Target, the transcriptional repressor PagR from Bacteroidota: MKEFSHMEDAAYMLKAIAHNTRLCIISLLAKNDELNVTEISEKLQCEQSLLSHHLTNMRARGVLNCRKEGKNCFYSLKNKKITKILDCIVQSCQSDE

Starting antibody Fv, numbered sequentially along each chain: VH: DVQLQQSGAELVRPGASVKLSCKASGYNILLSKVHWVKQTPVHGLEWIGAILPLLENVAYSQKFKGKATKTADKSSSTAYMELRSLTSEDSAVYYCTIEKLTQGPFAYWGQGTLVTVSS VL: DIVMTQSPKSMSMSVGERVTLSCKASENVKNNLSWYQQKPEQSPKLLIYGASNRYTGVPDRFTGSGSATDFTLTLSSVQAEDLADYYCGQTRRIPVTFGAGTKLELK

Predicted starting complex, target first:
Amino acid sequence: MKEFSHMEDAAYMLKAIAHNTRLCIISLLAKNDELNVTEISEKLQCEQSLLSHHLTNMRARGVLNCRKEGKNCFYSLKNKKITKILDCIVQSCQSDE
Amino acid sequence: DVQLQQSGAELVRPGASVKLSCKASGYNILLSKVHWVKQTPVHGLEWIGAILPLLENVAYSQKFKGKATKTADKSSSTAYMELRSLTSEDSAVYYCTIEKLTQGPFAYWGQGTLVTVSS
Amino acid sequence: DIVMTQSPKSMSMSVGERVTLSCKASENVKNNLSWYQQKPEQSPKLLIYGASNRYTGVPDRFTGSGSATDFTLTLSSVQAEDLADYYCGQTRRIPVTFGAGTKLELK
């Protein structure tokens, strides 16, 4: 656990997910317990090299876990409560209408 | 909950282009893929491609590369597909359907747009 | 491309009969298989997703089964409103592909 104040911990986590690709990754992993890079790449229609960069960074920042099975790394959300944050943000964008 | 309203029927001449629209209401399409499917009596249901509006990532069936171009307007939750260089083989009903990243199945379909290409 | 093969092409039924429709994939699609119903002049409607999960509002007489390459849709007792075209579709790999459909008709 990082030794930040509550506010600094919140800022760190928000910075870790503030990217369109990362929001899509979180959305996929909210629905699916675990996915490897090939599965995420196909769902998001993006290159695996770019995706691997995001996944590695998100894992390093404590957003994702990786479970190794042979050569495959299966990613999952470390704390599923992050999906509630995403839901709130998306609803706020729609509720203005 | 999610409703997809497609643009109206098109009667066009060979060689022309047409731009079809698909507006989602009751849902923000940012975390969704919008798919397009062609239907004819001869070939049945054929996937044309998809766009992920948040990332602006597109995918096309190889058969439809060069024929179809997909765009989206994120602020209006509207996806577009332009079909170019139309021939009689492009006469079909065109559907849009949504794949939510958080849910997965093609549960929501537009009503379809009939495109008729006649000389 | 993954080829989806449906059989039979058409089937004539009486109300109350048990119906089994087949869908075979040319490659392993795991459970990424859906079944759709389409009535004349209507859009496809999702019946089954994930090979065996009924979508909301779908009657329990519809049952999806199978995995990998062999899938079935079973109607335990056909009703008049079930007369339609039925399609399977896989979303395991791009391009998304559909079967040619099975037409269910009344005798």
């Amino acid at each position: 656990m990082k030794e930040f104040s509550h506010m600094e911990d919140a800022a760190y986590m928000l910075k870790a997910i503030a990217h369109n690709t990362r929001l899509c990754i979180i959305s996929l992993l909210a629905k699916n317990d675990e996915l490897n890079v090939t599965e995420i790449s196909e769902k998001l229609q993006c290159e695996q090299s770019l995706l691997s960069h995001h996944l590695t960074n998100m894992r390093a920042r404590g957003v994702l876990n990786c479970r190794k099975e042979g050569k495959n790394c299966f990613y999952s959300l470390k704390n599923k409560k992050i999906t509630k944050i995403l839901d709130c943000i998306v609803q706020s964008c729609q509720s203005d209408e | 909950d999610v409703q997809l309203q497609q643009s109206g029927a098109e009667l066009v001449r060979p060689g022309a282009s047409v731009k079809l629209s698909c507006k989602a209401s009751g849902y923000n399409i940012l975390l969704s893929k919008v798919h397009w499917v062609k239907q004819t009596p001869v070939h049945g249901l054929e996937w044309i491609g998809a766009i992920l509006p948040l990332l602006e990532n597109v995918a096309y069936s190889q058969k439809f590369k060069g024929k179809a171009t997909k765009t989206a307007d994120k602020s209006s939750s509207t996806a577009y597909m332009e079909l170019r260089s139309l021939t009689s083989e492009d006469s079909a009903v065109y559907y849009c359907t949504i794949e939510k990243l958080t849910q997965g199945p093609f549960a929501y379909w537009g009503q379809g747009t009939l495109v008729t290409v006649s000389s | 491309d993954i080829v989806m093969t449906q059989s039979p092409k058409s089937m004539s039924m009486s109300v109350g009969e048990r119906v089994t429709l087949s869908c075979k994939a040319s490659e392993n699609v795991k459970n990424n298989l859906s079944w759709y119903q389409q009535k004349p002049e209507q859009s496809p409607k999702l019946l089954i997703y994930g090979a065996s999960n009924r979508y909301t509002g779908v009657p329990d007489r519809f049952t999806g089964s199978g995995s990998a390459t062999d899938f079935t849709l079973t109607l335990s007792s056909v009703q008049a409103e079930d007369l339609a075209d039925y399609y399977c579709g896989q979303t395991r790999r791009i391009p998304v592909t559909f079967g040619a459909g099975t037409k269910l008709e009344l005798k």

All complex structures were predicted, and every effect on binding was judged from those computed interfaces rather than measured.

## Step 1: VH 101

The VH p.Leu101Asn variant was predicted to bind the target far worse. In the starting design, the initial template, this CDR-H3 leucine rested against target Cys24, Leu28 and Leu44. The variant could not be placed reliably, but a small polar amide was probably a poor partner for that hydrophobic patch.

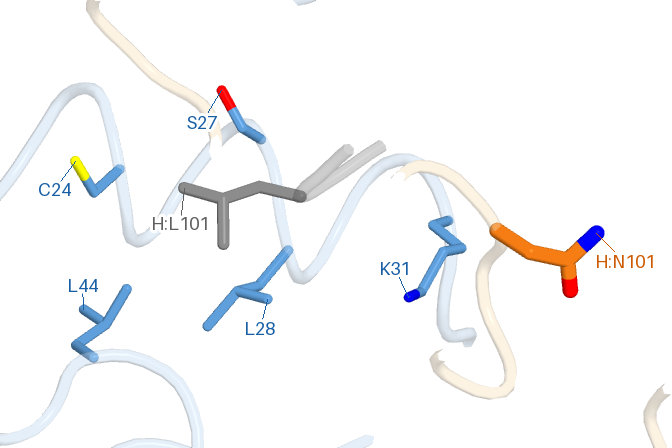
VH p.Leu101Asn laid onto the earlier pose near target Cys24, Leu28 and Leu44, with the old side chain gray, the new one orange and target residues blue. Throughout, dashed lines are the polar contacts of just the one model drawn; the text counts only contacts that most of the models share.

## Step 2: VH 55

In the VH p.Leu55Asn variant, the modelled interaction was weakened. Leu55 of CDR-H2 had lain against target Asn20, Thr21 and Cys24. No dependable pose emerged with asparagine, and I would suspect the loss of nonpolar surface against this helix. Leucine stayed.

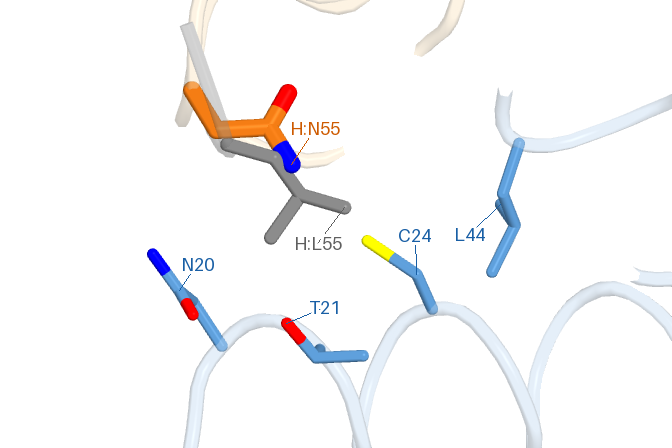
VH p.Leu55Asn beside target Asn20, Thr21 and Cys24.

## Step 3: VL 30

With VL p.Lys30Tyr, the predicted association seemed to hold. The CDR-L1 lysine had only grazed target Glu39, and tyrosine found no lasting partner. The positive charge apparently contributed little here, and the template was unchanged.

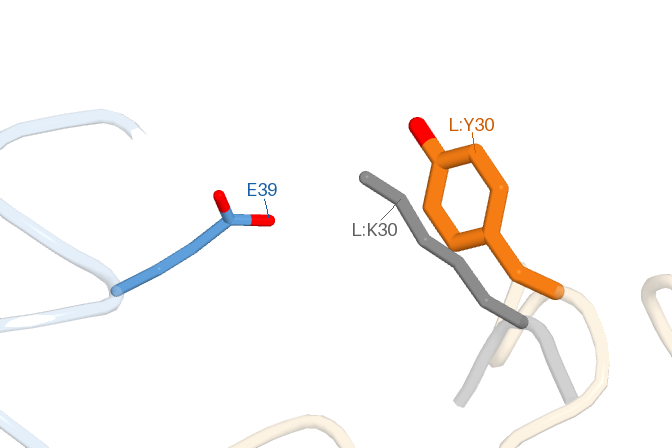
VL p.Lys30Tyr near target Glu39.

## Step 4: VH 26

The VH p.Gly26Gln variant was expected to bind about as well as the template. This CDR-H1 glycine had made no consistent contact, and glutamine merely brushed target Gln94, while VL Arg93 lost its packing on target Glu42. The rim of the interface seemed to have room for a side chain without rewarding it, and glycine was kept.

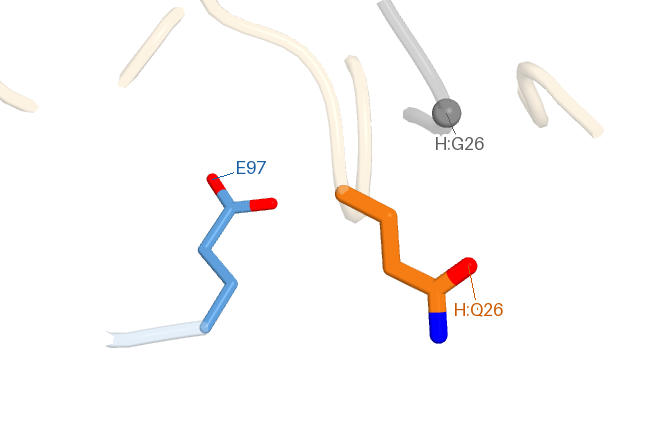
VH p.Gly26Gln near target Glu97.

## Step 5: VH 28, 31, 52 and 102

In the VH p.Asn28Ser + p.Leu31Tyr + p.Leu52Val + p.Thr102Asn variant, the computed interaction was weakened. Each original residue had touched the target: Asn28 at Gln94, Leu31 at Cys24 and Leu86, Leu52 at Leu44, and Thr102 at Ser27. Altering size or polarity across all the VH CDRs may have spoiled the fit, but the pose was uncertain and no substitution could be singled out. None was retained.

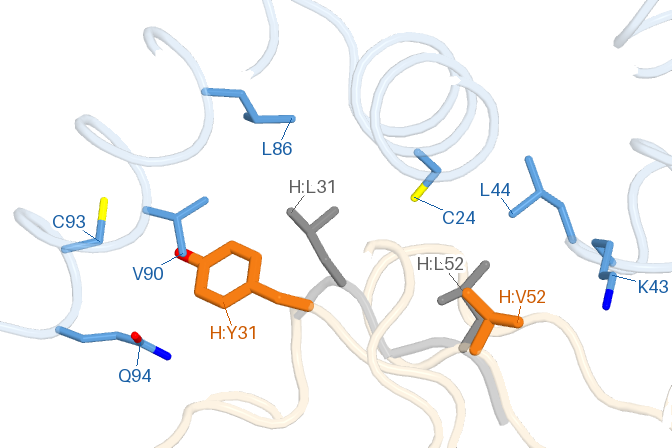
VH p.Leu31Tyr and p.Leu52Val among target Cys24, Leu44, Leu86 and Val90.

## Step 6: VH 28

With VH p.Asn28Leu, the modelled association seemed unchanged. Leucine gave up the asparagine's packing on target Gln94, but neighboring VH Tyr27 took it over, which may have compensated. VL Arg93 again came away from target Glu42. The template kept Asn28.

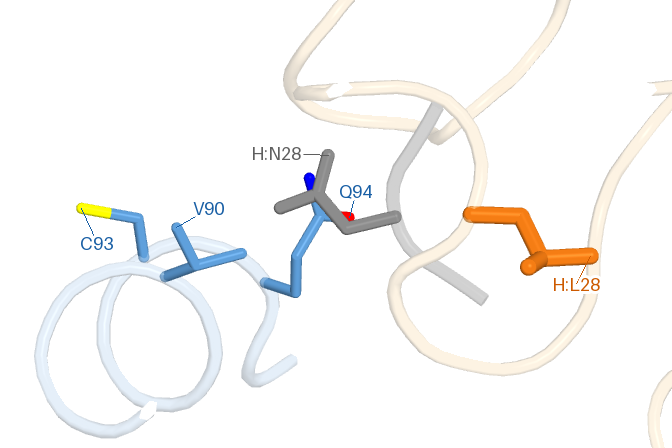
VH p.Asn28Leu near target Val90, Cys93 and Gln94.

## Step 7: VH 28, 57 and 101, VL 93

The variant combining VH p.Asn28Tyr + p.Asn57Tyr + p.Leu101Met with VL p.Arg93His was predicted to bind worse and was set aside. VH Asn57 had hydrogen-bonded to the backbone of target Leu44 and Gln45, a short-range arrangement that tyrosine would struggle to copy. The packing of VH Asn28, VH Leu101 and VL Arg93 was also at stake. Without a trustworthy pose, the cause remained open.

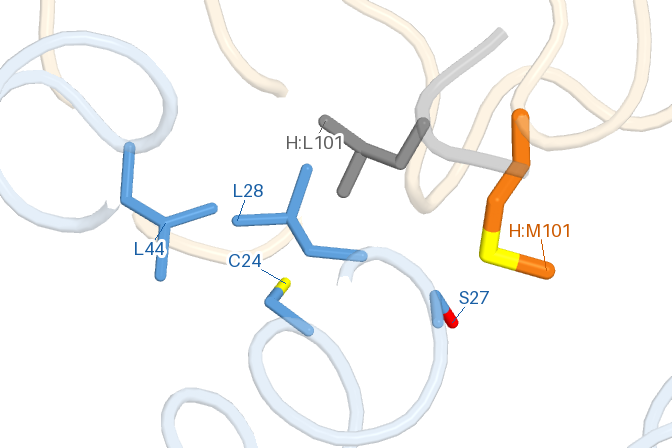
VH p.Leu101Met laid onto the earlier pose near target Cys24, Leu28 and Leu44.

## Step 8: VH 26, 57, 101 and 102

In the VH p.Gly26Leu + p.Asn57Ser + p.Leu101Phe + p.Thr102Arg variant, the predicted interaction was greatly weakened, leaving the template in place. No convincing pose was found. Serine may have been too short for the hydrogen bonds of Asn57, and phenylalanine and arginine may have crowded CDR-H3 against the target helix bearing Cys24 and Ser27. These effects could not be separated.

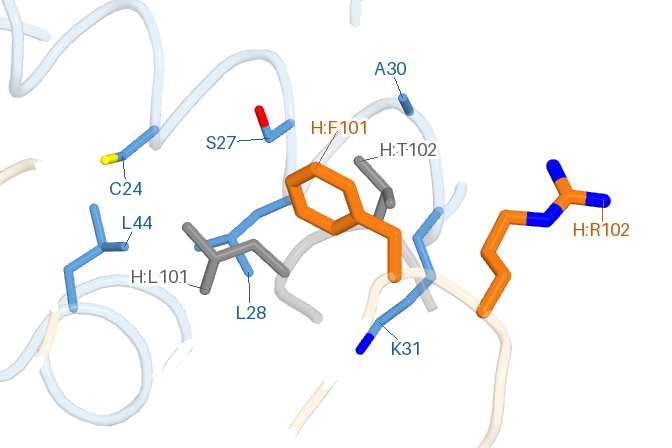
VH p.Leu101Phe and p.Thr102Arg laid onto the earlier pose near target Cys24, Ser27, Leu28 and Lys31.

## Step 9: VH 28, 54, 55 and 102

With VH p.Asn28Tyr + p.Leu54Asn + p.Leu55Glu + p.Thr102Gln, the computed association seemed to deteriorate sharply, and none was adopted. Both CDR-H2 leucines had covered target Asn20 and Cys24. Making them polar or charged plausibly repeated the problem of step 2, although the binder's placement was unresolved and the other substitutions may have contributed.

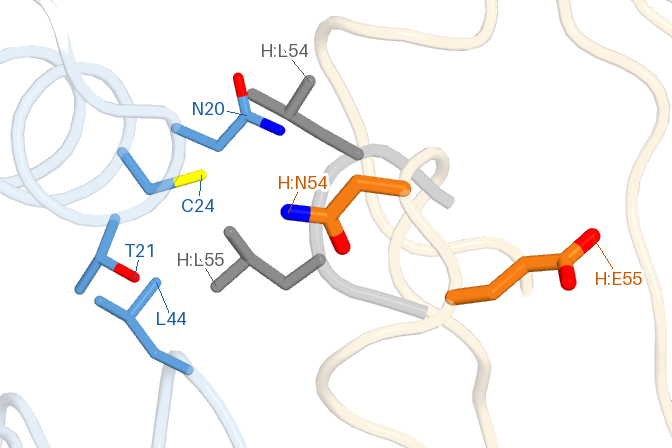
VH p.Leu55Glu and p.Leu54Asn laid onto the earlier pose near target Asn20, Thr21 and Cys24.

## Step 10: VL 94

The VL p.Ile94Tyr variant was predicted to bind better and became the template. This CDR-L3 position kept its backbone hydrogen bond and packing with target Glu42, and the ring also reached target Lys43. The long aliphatic stems of those residues can offer a good surface to an aromatic face.

Contacts changed across VH too. Glu99 gained a salt bridge to target Lys31, and the backbone of Lys100 bonded to the same residue. Leu52 moved from target Leu44 to Cys24, which Leu31 left, and Lys33 lost its hydrogen bond to target Gln45. The benefit may therefore have come partly from reseating the binder.

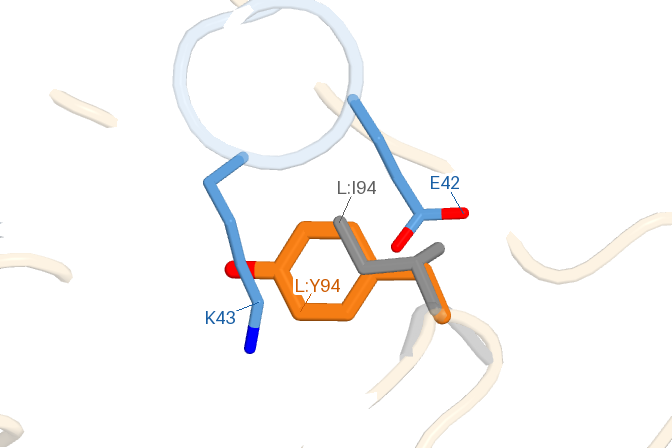
VL p.Ile94Tyr beside target Glu42 and Lys43, with the old binder laid onto the new pose.

## Step 11: VH 102

In the VH p.Thr102Asn variant, the modelled interaction was greatly weakened. In the new template, Thr102 packed against target Leu86 and Asp87 and hydrogen-bonded to Asp87; asparagine bonded to target Thr83 instead. The VH Glu99 salt bridge to target Lys31 vanished, as did the bond from the VH Leu101 backbone to target Ser27. Threonine, which stayed, probably held the loop by offering a hydroxyl and a methyl on one compact branch.

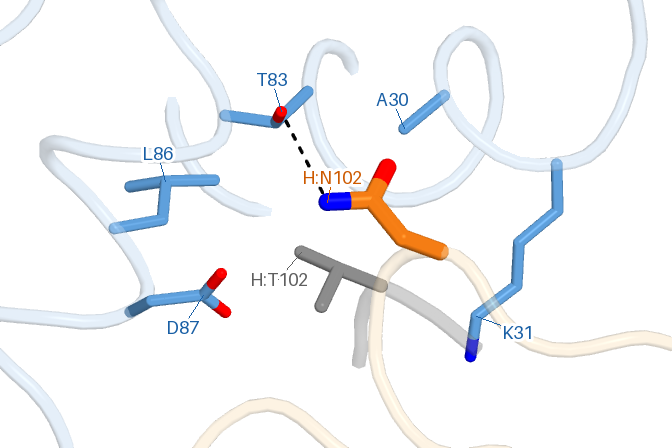
VH p.Thr102Asn near target Thr83, Leu86 and Asp87.

## Step 12: VH 52

With VH p.Leu52Asn, the predicted association seemed to hold. Leucine's packing on target Cys24 dwindled to glancing contact with Cys24 and Leu44. However, VH Leu55 picked up target Leu44, and VL Asn32 bonded to the backbone of target Lys31, perhaps offsetting the loss. The substitution was not carried forward.

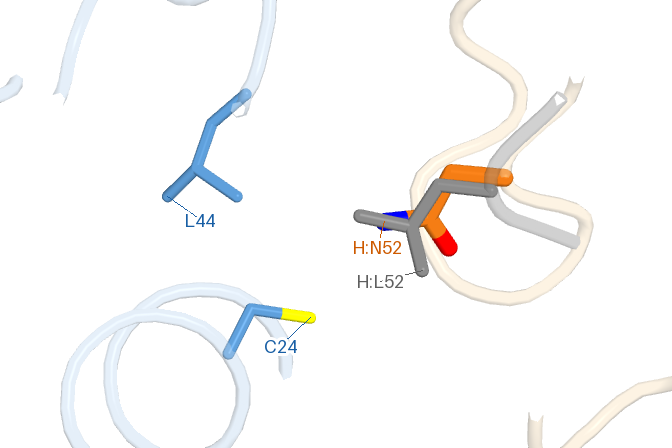
VH p.Leu52Asn near target Cys24 and Leu44.

## Step 13: VH 29

The VH p.Ile29Leu variant was expected to bind about as well. Neither residue engaged the target consistently from this CDR-H1 position, so exchanging hydrophobic isomers presumably mattered little. Isoleucine remained.

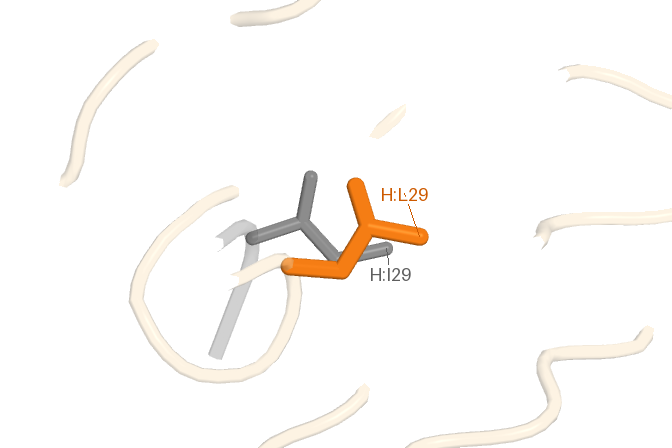
VH p.Ile29Leu, with no target residue close enough to draw.

## Step 14: VL 94

In the VL p.Tyr94Asn variant, the computed interaction was weakened. The backbone bond to target Glu42 survived, but the packing on Glu42 and Lys43 did not. VH partly reverted to its starting contacts: Glu99 and Lys100 released target Lys31, while Leu31 and Lys33 returned to target Cys24 and Gln45, respectively. Since isoleucine and asparagine shared tyrosine's backbone bond, the ring was the likely advantage, and it was kept.

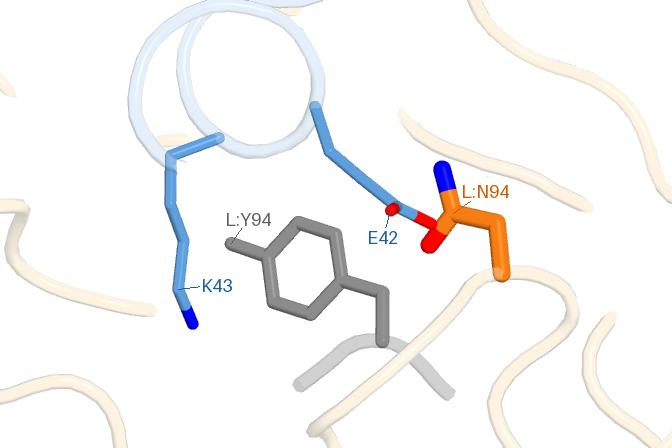
VL p.Tyr94Asn beside target Glu42 and Lys43.

## Step 15: VH 30, 56, 58 and 103

With VH p.Leu30Ile + p.Glu56Gly + p.Val58Ile + p.Gln103Glu, the predicted association seemed to improve, and this variant became the template. Positions 30 and 56 had no persistent contact before or after, and 58 still only skimmed target Gln45. In CDR-H3, Gln103 had scarcely met target Lys31, whereas Glu103 hydrogen-bonded to it through its own backbone. A negative charge might suit that lysine, but Glu103 showed no salt bridge, and the gain belonged to the set as a whole.

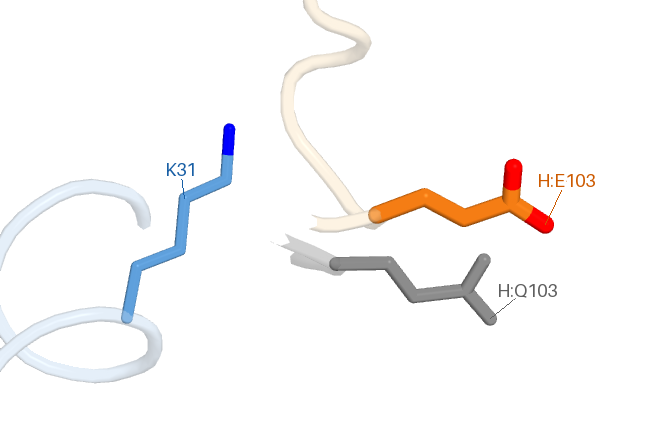
VH p.Gln103Glu beside target Lys31.

## Step 16: VH 33, 52 and 102, VL 32

The variant combining VH p.Lys33Ser + p.Leu52Asn + p.Thr102Gln with VL p.Asn32Phe was predicted to bind worse and was dropped. In VH, Ser33 lost the lysine's bond to the target Lys43 backbone, Asn52 loosened from target Cys24, and Gln102 abandoned target Leu86, Asp87 and Val90 for a bond to Thr83. VL Phe32 traded a hydrogen bond with target Asn32 for packing on target Asn32 and Leu35.

The binder shifted, bringing CDR-H1 onto target Val90 and Gln91 but breaking the CDR-H3 backbone bonds to target Ser27 and Lys31. The resemblance to step 11 made position 102 a suspect, though it was not isolated here.

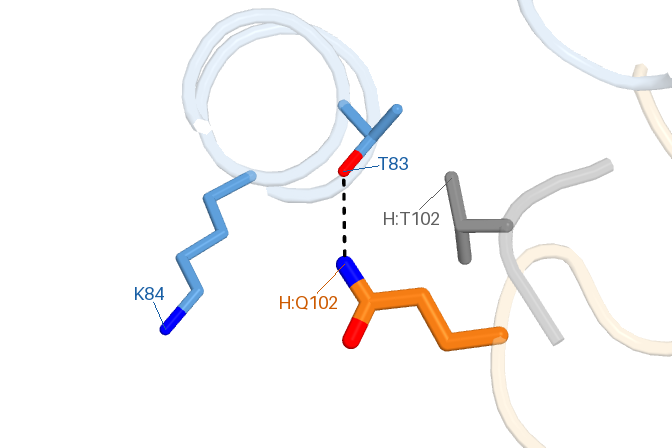
VH p.Thr102Gln near target Thr83 and Lys84, with the old binder laid onto the new pose.

## Step 17: VH 102

In the VH p.Thr102Asn variant of the current template, the modelled interaction was weakened. Asparagine packed on target Thr83 and bonded to its side chain and backbone, forfeiting threonine's hold on target Leu86, Asp87 and Val90. VH Glu99 and Leu101 again lost their links to target Lys31 and Ser27. New CDR-H1 contacts with target Val90 and Gln91 apparently could not compensate, and threonine was retained.

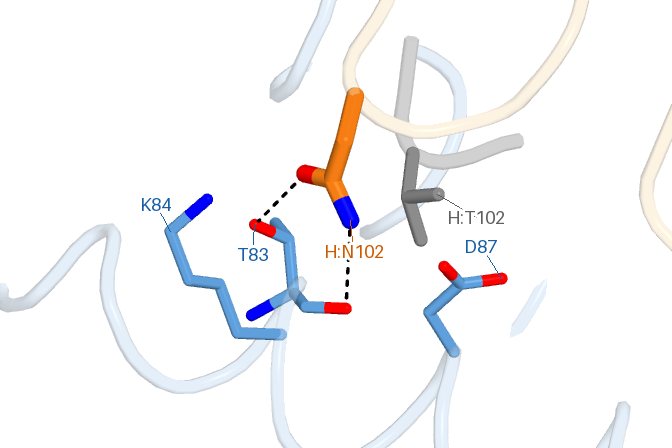
VH p.Thr102Asn near target Thr83 and Asp87, with the old binder laid onto the new pose.

## The resulting design

The best design was the template from step 15, carrying VH p.Leu30Ile + p.Glu56Gly + p.Val58Ile + p.Gln103Glu and VL p.Ile94Tyr. It was predicted to bind far better than the starting design, with moderate confidence in the interface.

Final sequence: VH: DVQLQQSGAELVRPGASVKLSCKASGYNIILSKVHWVKQTPVHGLEWIGAILPLLGNIAYSQKFKGKATKTADKSSSTAYMELRSLTSEDSAVYYCTIEKLTEGPFAYWGQGTLVTVSS VL: DIVMTQSPKSMSMSVGERVTLSCKASENVKNNLSWYQQKPEQSPKLLIYGASNRYTGVPDRFTGSGSATDFTLTLSSVQAEDLADYYCGQTRRYPVTFGAGTKLELK

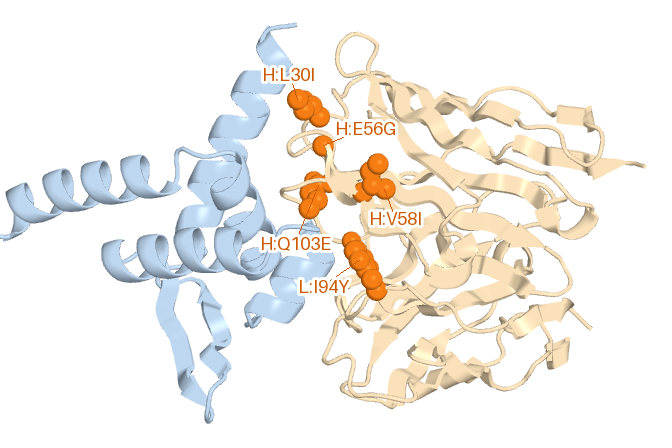
The whole final complex, with the target pale blue, the binder pale orange and side chains that differ from the start as orange spheres.

The predictions favored an aromatic ring at VL 94 over target Glu42 and Lys43, and a compact threonine at VH 102 against target Leu86, Asp87 and Val90. They also favored leucine at VH 55, on target Asn20 and Cys24, and at VH 101, which ended up against target Ser27.

Polar contacts completed the preferred model, though their individual worth was not isolated. Target Lys31 was held by VH Glu99 and the CDR-H3 backbone, target Glu39 and Glu42 by VL Arg92 and Arg93, and the backbone of target Lys43 to Gln45 by VH Lys33 and Asn57.

VH 26, 28, 29 and 52 and VL 30 tolerated the single substitutions tried, without gain. The predictions argued against asparagine at VH 55, 101 or 102 or at VL 94, and against replacing several contact residues at once. Above all, they disfavored trading the seating of CDR-H3 for new hydrogen bonds to target Thr83.